Reshaping a nanobody against a heme NO-binding domain

The target is a heme NO-binding domain-containing protein from Halobacteriales, possibly one domain of a longer chain. The site spans several helices and neighbouring loops, and mixes charged, aromatic and small hydrophobic side chains.

Target sequence: MHGIVLKGLKDFVVTHHGHEAWQAIQTEAGLKGKIYVPVTEYPDEEVMTLVGAASSITDTDVPDLLEEFGRFLVTPLLETYGVHVNKDWTGLELVANVEKYIHTSLRAKEISAYTPPELQSGWIESDRVGIIYDSDRKLCHFARGLMVGIGQYFNDPLRIEEPSCMHNGDNQCRFVVSRAGTI

Starting nanobody: QVQLQESGGGLVQAGGSLRLSCAASEHTFNIFLVGWFRQAPGKEREFVAAIDLRDGELYYADSVKGRFTISRDNAKRTQYLQMSSLKPEDTAVYYCAAVGVVLDDGHIYDKFYWGQGTQVTVSS

A model of the two together, with the target as the first chain:
């Protein structure tokens, strides 16, 4: 997991629950005093251990926590990596290209010769985007949070339908994303 | 092209102090982090200190925390490493680093830019 995600998780917890909550979360996770450098890689299990501890300490379900975190993380991701985003795009157009800009930032730096894609995106229609999420990490709620946060960032609120999800026993999570119809 | 130039290395007695400087060319675009790494003989390059330019947050390796201070003059595009209470185990080549965001072959990734390094030797 890229260190920007772990730095983002710390910042999310500190913003919403304060420094004491973050220290308690690290202590419960067995990671007391660990510093997350945003350009370093960390084991995926560290992120999930911290999320589990945060869920317990903040009394927030893991799905809700991941969605809230995904919404929060959009701003720092776009401030760092958004320099190469097409400036003429809407929120929906960025979501249609999310694999190129967001997925790369969240992926491990070193990819093996064969690694299945975790997230795929593409236009279904001129105003609808299909998203397929298929990963052992089961981060569908985080992915949903990122897409909602993109809509908020661009002032282009998005409607997200989820016709299938791995958490409901399906083989993968599928999203259909469209504009919510606001101005 | 980004060019980083270190200065301020040298020989110092244990318990002494040194200040390293690193200046970047004006060709450094989209830099979001600057820092220092070091490499002792026969060891891998290791993280020492960094500044996240997005929010100003400072990072230190456990081995240098409380003894080293990183700072930056953004107008001069220069970062500094103030080293105090130096120990023989701090002996290494110290590398200035900058990290930027690049687009290559349709992919966005982190790009590390390195200086040539400056030798710091701490004698007992």
């Amino acid at each position: 997991m890229h260190g920007i995600v772990l730095k983002g998780l710390k910042d999310f917890v500190v913003t919403h629950h304060g420094h004491e909550a973050w220290q308690a979360i690290q202590t419960e996770a067995g990671l007391k005093g660990k510093i997350y450098v945003p350009v370093t890689e960390y084991p995926d299990e560290e992120v999930m251990t911290l999320v589990g501890a945060a869920s317990s300490i903040t009394d927030t379900d893991v799905p809700d926590l991941l969605e809230e975190f995904g919404r929060f993380l959009v701003t720092p991701l776009l401030e760092t990596y958004g320099v190469h985003v097409n400036k003429d795009w809407t929120g929906l157009e960025l979501v249609a290209n999310v694999e190129k800009y967001i997925h790369t930032s969240l992926r491990a730096k070193e990819i093996s010769a064969y690694t299945p894609p975790e997230l795929q995106s593409g236009w279904i229609e001129s105003d609808r985007v299909g998203i397929i999420y298929d990963s052992d990490r089961k981060l569908c709620h985080f992915a949903r949070g990122l897409m909602v946060g993109i809509g908020q960032y661009f002032n282009d609120p998005l409607r997200i339908e989820e016709p299938s999800c791995m958490h409901n026993g399906d083989n993968q999570c599928r999203f259909v994303v469209s504009r919510a119809g606001t101005i | 092209q980004v060019q980083l130039q270190e200065s301020g290395g040298g020989l110092v007695q244990a318990g002494g102090s040194l200040r390293l400087s690193c200046a970047a060319s004006e060709h450094t675009f989209n830099i979001f982090l600057v820092g220092w790494f070091r490499q002792a003989p026969g060891k891998e390059r290791e993280f020492v200190a960094a500044i996240d330019l997005r929010d100003g947050e400072l990072y230190y390796a456990d081995s240098v925390k409380g003894r080293f201070t990183i700072s930056r003059d953004n107008a001069k595009r220069t970062q500094y490493l103030q080293m105090s209470s130096l120990k023989p185990e701090d002996t290494a080549v110290y590398y200035c680093a900058a990290v930027g965001v690049v687009l290559d072959d349709g992919h966005i990734y982190d790009k590390f830019y390195w200086g040539q390094g400056t030798q710091v030797t701490v004698s007992s």

Residues are numbered sequentially along each chain, not by an antibody scheme. All structures and binding changes here are computational predictions, not measurements. Each round makes substitutions in the nanobody and compares the result with the baseline, the best design so far.

Round 1 makes D52N in CDR2, where the aspartate only grazes target K7 and P38. Predicted affinity is higher, and N52 enters the baseline. The asparagine sits just as lightly, while binder V101 gains target V83 and binder R54 loses a hydrogen bond to target T80. Shedding a charge near the binder's acidic D55 and E57 may help, but the contacts offer no clear explanation.

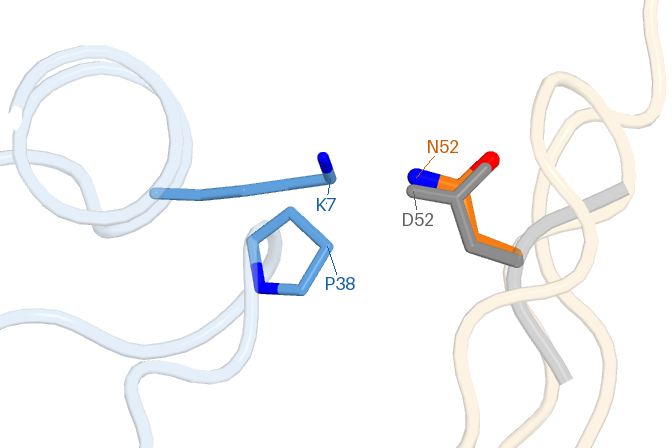
D52N beside target K7 and P38, with the old side chain gray, the new one orange and target residues blue. Throughout, dashed lines are the polar contacts of just the one model drawn; some don't hold up in repeat predictions, and the text doesn't count them.

Round 2 tries L33V/I108V. In CDR1, L33 rests on target P38 and V39; in CDR3, I108 lies against target H84 and Y101, with a backbone hydrogen bond to T104. The pair is predicted to be tolerated, with no gain, so the baseline stays. V33 keeps only V39. V108 retains its predecessor's packing, adds Y81 and forms a backbone hydrogen bond with K100 instead. Small losses and gains may cancel.

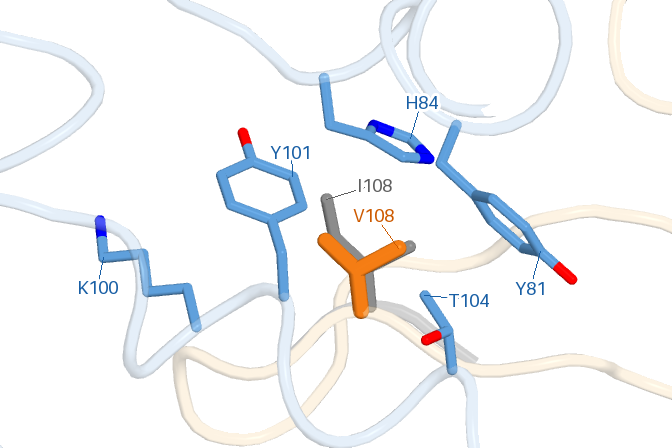
I108V with target Y81, H84, K100, Y101 and T104.

Round 3 combines L33I/D110G, changing the leucine on target P38 and V39 and a CDR3 aspartate that hydrogen-bonds to target H2 and Y81. By the model, this design is far less likely to bind, and it is dropped. No reliable placement emerges. Glycine cannot make those side-chain hydrogen bonds and may loosen the loop, though this round cannot separate the two substitutions.

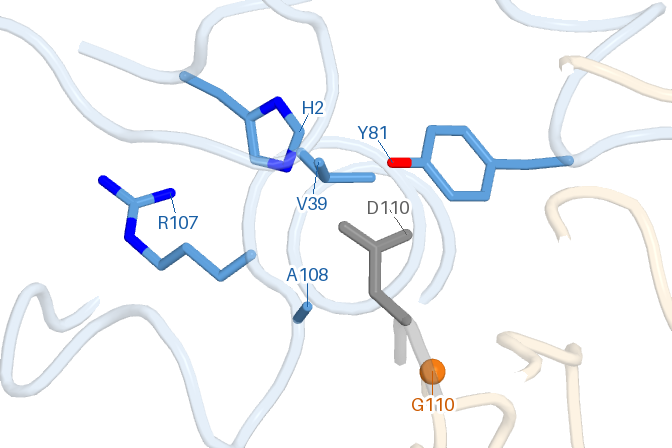
D110G with target H2, V39 and Y81.

In round 4, Y59I replaces a CDR2 tyrosine spread across target K7, I35, Y36, V37 and P38. The modelled interaction gets stronger, and I59 is kept. The isoleucine touches only P38, so added contact cannot be the reason. Perhaps a compact hydrophobic side chain lets the surrounding loops settle more comfortably.

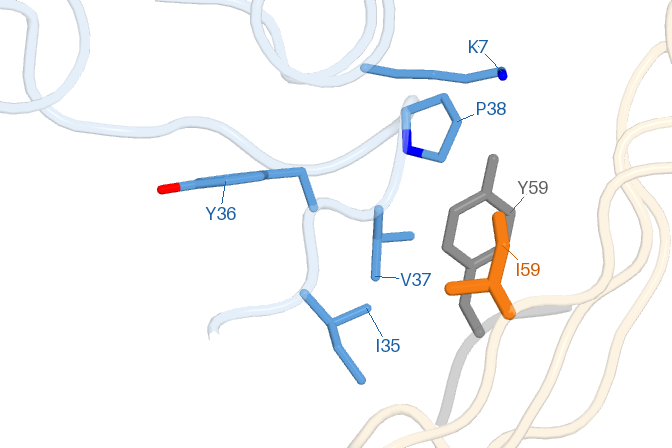
Y59I with target K7 and I35 to P38.

Round 5 brings D55Y/V102K. D55 in CDR2 forms a salt bridge with target K7, close to the like-charged D11, while V102 in CDR3 just brushes target H84. Predicted affinity is much lower, and both are discarded. The model cannot settle on an arrangement. Losing the salt bridge is a plausible cause, although the new lysine may contribute.

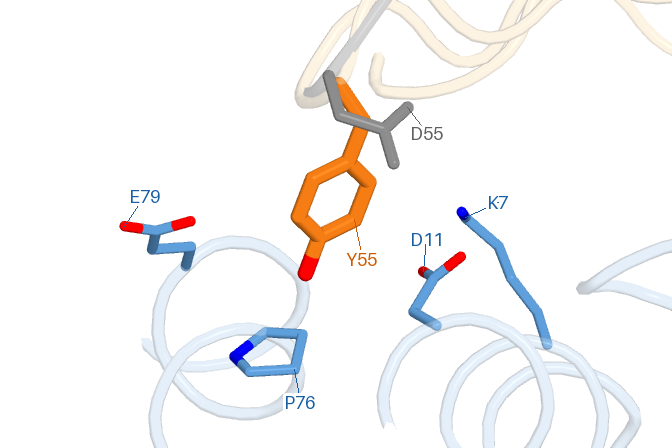
D55Y laid onto the earlier design's pose, near target K7, D11, P76 and E79.

Round 6 tests R54W in CDR2. The arginine lies on target P76 and forms a salt bridge with E79, but also sits near the positive K7. The substitution is expected to hurt badly and is left behind. With no trustworthy complex to inspect, one inference is that a large, rigid ring system fits poorly on this charged surface.

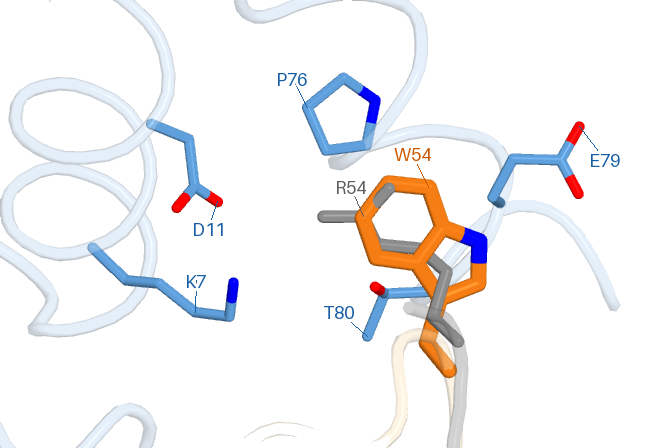
R54W with target K7, D11, P76, E79 and T80.

Round 7 turns to CDR1 with N30V, where the asparagine leans on target V83. The modelled interaction gets weaker, so N30 stays. Valine touches the same residue, leaving the loss unexplained by contacts. Asparagine may better suit the loop's shape or its exposure to water.

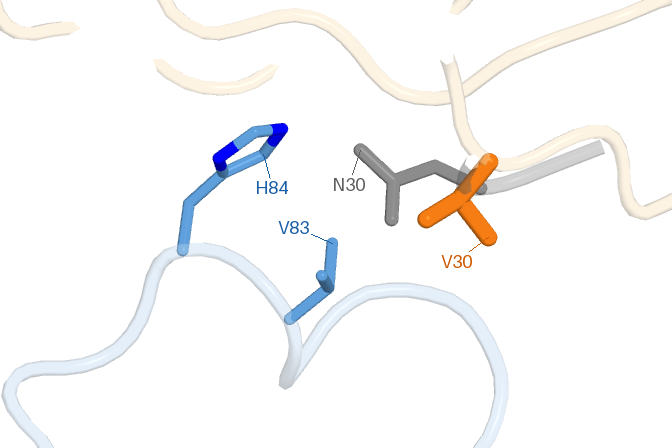
N30V with target V83 and H84.

Round 8 pairs F32Q/N52F. F32 in CDR1 sits on target V39 and T80, and N52 now rests on target K7. Predicted affinity is about the same, and the baseline holds. Q32 keeps those partners and hydrogen-bonds to target Y81, while F52 extends to I4, P38 and T80. Binder H107 also reaches target T104. Offsetting losses may explain the draw: binder L33 leaves P38, and binder V101 leaves T80 and V83.

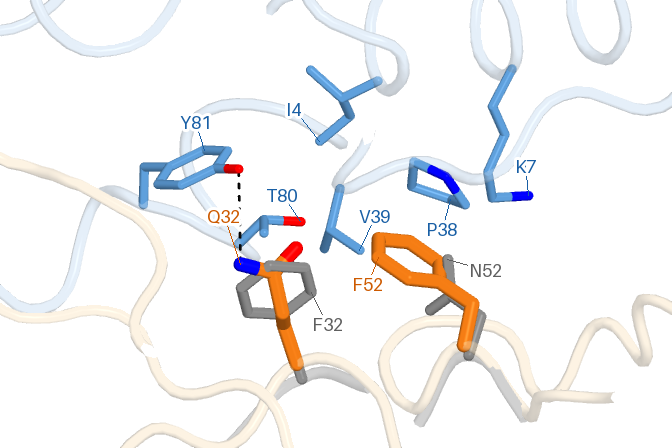
F32Q/N52F with target I4, K7, P38, V39, T80 and Y81.

Round 9 makes L33I alone, at the leucine covering target P38 and V39. The design is less likely to bind, by the model, and is set aside. Isoleucine keeps P38 but loses V39, the reverse of valine in round 2, which suggests that V39 is the more valuable partner. This loss is milder than that of round 3, implying that D110G added damage there.

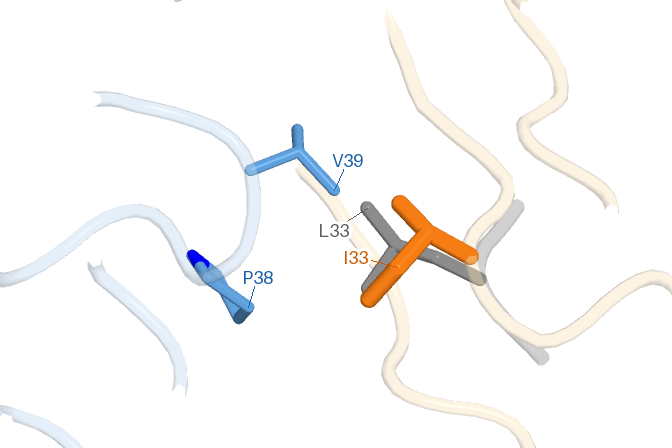
L33I with target P38 and V39.

Round 10 introduces L33Y/I108Y, at the leucine on target P38 and V39 and the isoleucine on target H84 and Y101. The pair is predicted to be severely damaging and is not kept. No dependable binding geometry is found. Either tyrosine might crowd its neighbours or bury a hydroxyl without a partner.

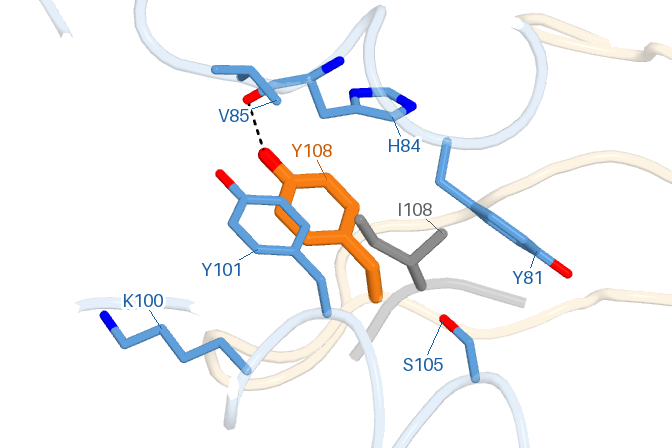
I108Y with target Y81, H84, K100 and Y101.

In round 11, N30L/L103I changes the asparagine on target V83 and a CDR3 leucine on target H84. Predicted affinity falls sharply, and the baseline is unchanged. The model gives no credible complex. A hydrophobic residue at position 30 was already unfavourable in round 7, and branching nearer the backbone at 103 may compound the problem.

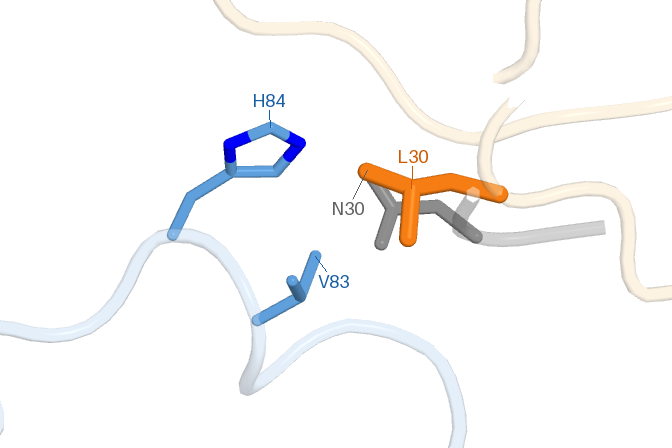
N30L with target V83 and H84.

Round 12 tries E57D/H107F. E57 in CDR2 forms salt bridges with target K7 and K10, while H107 in CDR3 skims target K100. Together they are expected to hurt, and neither is retained. D57 still pairs with K7 but no longer reaches K10, and F107 finds no lasting partner. The shorter acid is a likely cause, though it is not tested alone.

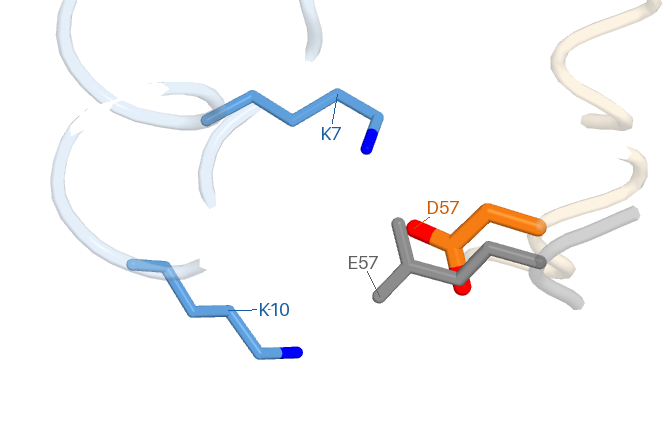
E57D with target K7 and K10.

Round 13 makes F32W/Y109R. F32 lies on target V39 and T80, whereas Y109 in CDR3 has no consistent target contact. By the model, the design is more likely to bind, and both substitutions join the baseline. W32 spreads over target H2, I4, P38, V39, T80 and Y81, although binder L33 gives up P38 and binder V101 gives up T80. R109 only grazes target H103. The larger ring filling this hollow is the likelier explanation, but the credit cannot be divided.

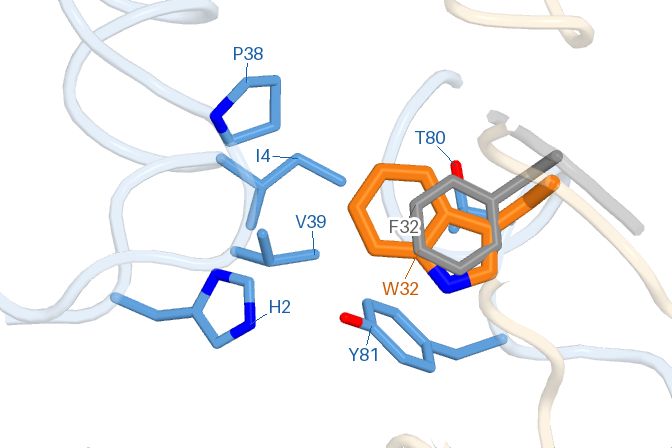
F32W with target H2, I4, P38, V39, T80 and Y81.

Round 14 applies W32E/L103Q to that tryptophan, set between target V39, Y81 and their neighbours, and to the leucine on target H84. The modelled interaction gets far weaker, so both are rejected. No convincing pose remains. Glutamine at 32 was tolerated alongside F52, so polarity alone may not be the trouble; burying a charge or losing the leucine's packing could be.

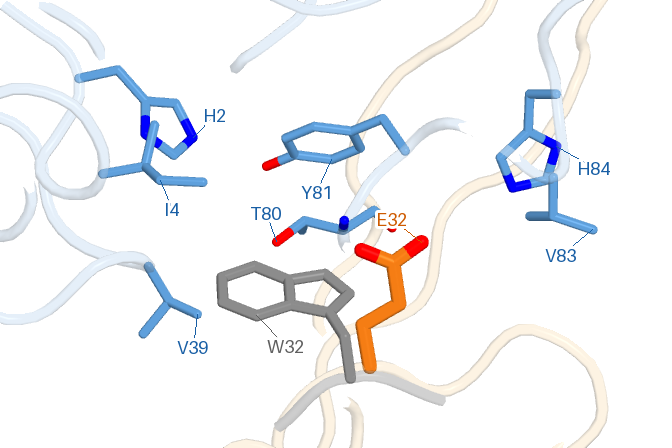
W32E with target H2, I4, V39, T80 and Y81.

Round 15 tests D55W, at the aspartate paired with target K7 and close to D11. This is predicted to be highly damaging, and D55 remains. The model cannot place the variant with confidence. As with tyrosine in round 5, an aromatic ring removes the salt bridge and adds bulk, either of which could be responsible.

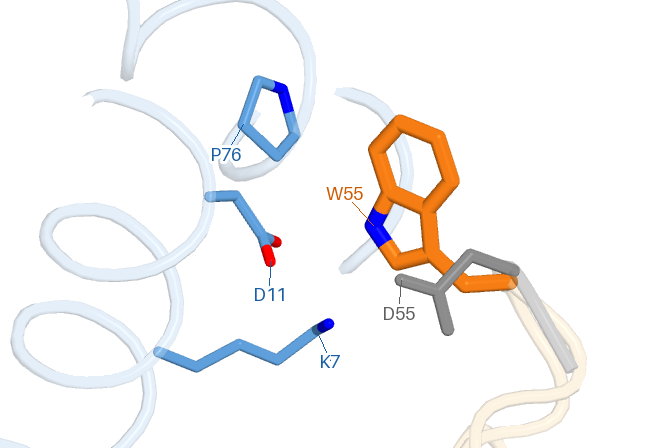
D55W laid onto the earlier design's pose, near target K7, D11 and P76.

In round 16, L33F replaces a leucine that now touches only target V39. The substitution is predicted to be advantageous and is carried forward. Phenylalanine covers V37, P38 and V39, and a flat, nonpolar ring plausibly suits this hydrophobic loop. The contrast with round 10 could reflect tyrosine's hydroxyl, the accompanying I108Y or the different baseline.

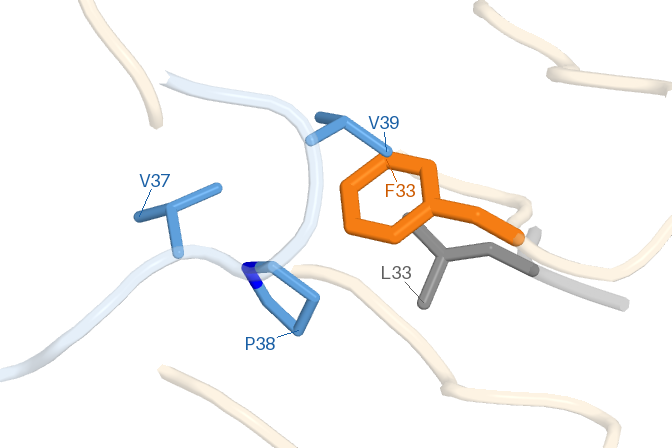
L33F with target V37, P38 and V39.

Round 17 makes H107Y, where the histidine now has only a glancing contact with target E99. The modelled interaction is essentially unchanged, and the baseline keeps its histidine. The tyrosine settles on target H103, a contact that seems to add little.

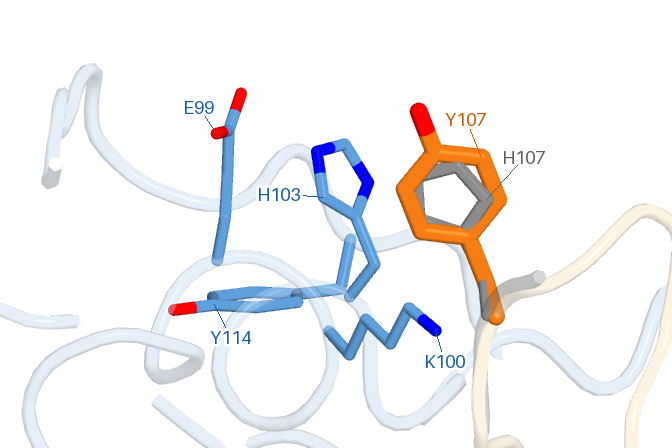
H107Y with target E99, K100, H103 and Y114.

Round 18 combines R54P/H107Y. R54 lies on target P76 and pairs with E79 near K7, and H107 brushes target E99. Predicted affinity is higher, and both are adopted. P54 rests on E79, Y107 lies on target K100 and T104, and binder N52 and E57 gain packing against K7. Since H107Y alone made no difference, proline probably drives the gain, perhaps together with the tyrosine. It may stiffen CDR2 and relieve repulsion with K7. The E79 salt bridge appears dispensable, which points to bulk as the problem in round 6.

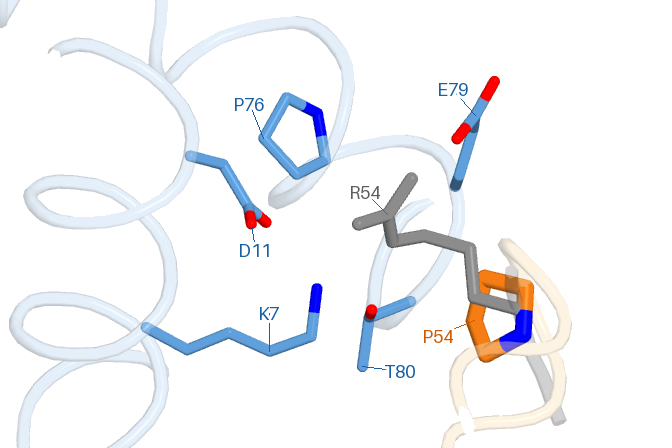
R54P with target K7, D11, P76, E79 and T80.

This last baseline is the best design overall. It carries F32W/L33F/D52N/R54P/Y59I/H107Y/Y109R, has a confidently modelled interface, and has a much higher predicted affinity than the start.

Final nanobody: QVQLQESGGGLVQAGGSLRLSCAASEHTFNIWFVGWFRQAPGKEREFVAAINLPDGELIYADSVKGRFTISRDNAKRTQYLQMSSLKPEDTAVYYCAAVGVVLDDGYIRDKFYWGQGTQVTVSS

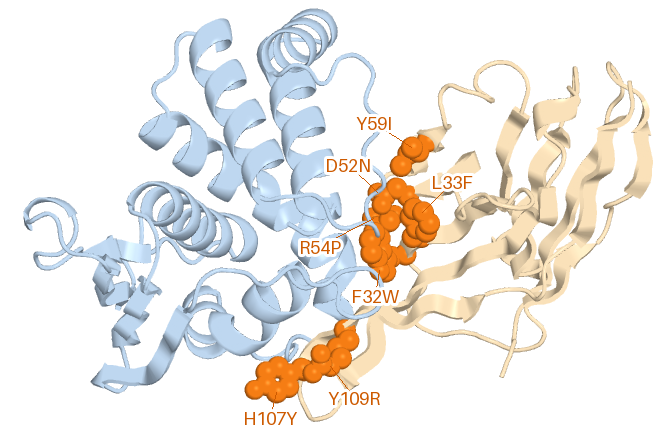
The final complex, with the target pale blue, the binder pale orange and side chains that differ from the start as orange spheres.

Against this target, the predictions favor aromatic packing from CDR1: tryptophan at binder position 32, between target H2, P38, V39, T80 and Y81, and phenylalanine at 33, over target V37 to V39. In CDR2 they favor keeping D55 and the longer E57 to meet target K7 and K10, with a neutral residue at 52, proline at 54 and a compact hydrophobe at 59. In CDR3 they favor retaining aliphatic side chains at 101, 103 and 108 around target Y81, V83, H84 and Y101, and D110 for its hydrogen bonds to target H2 and Y81, though these were changed only in pairs or not at all.

The predictions argue against bulky aromatics at 54 and 55, isoleucine at 33 and aliphatic replacements for N30. Less certainly, because they came with other substitutions, they also disfavor a charge at 32, a shorter acid at 57 and glycine at 110.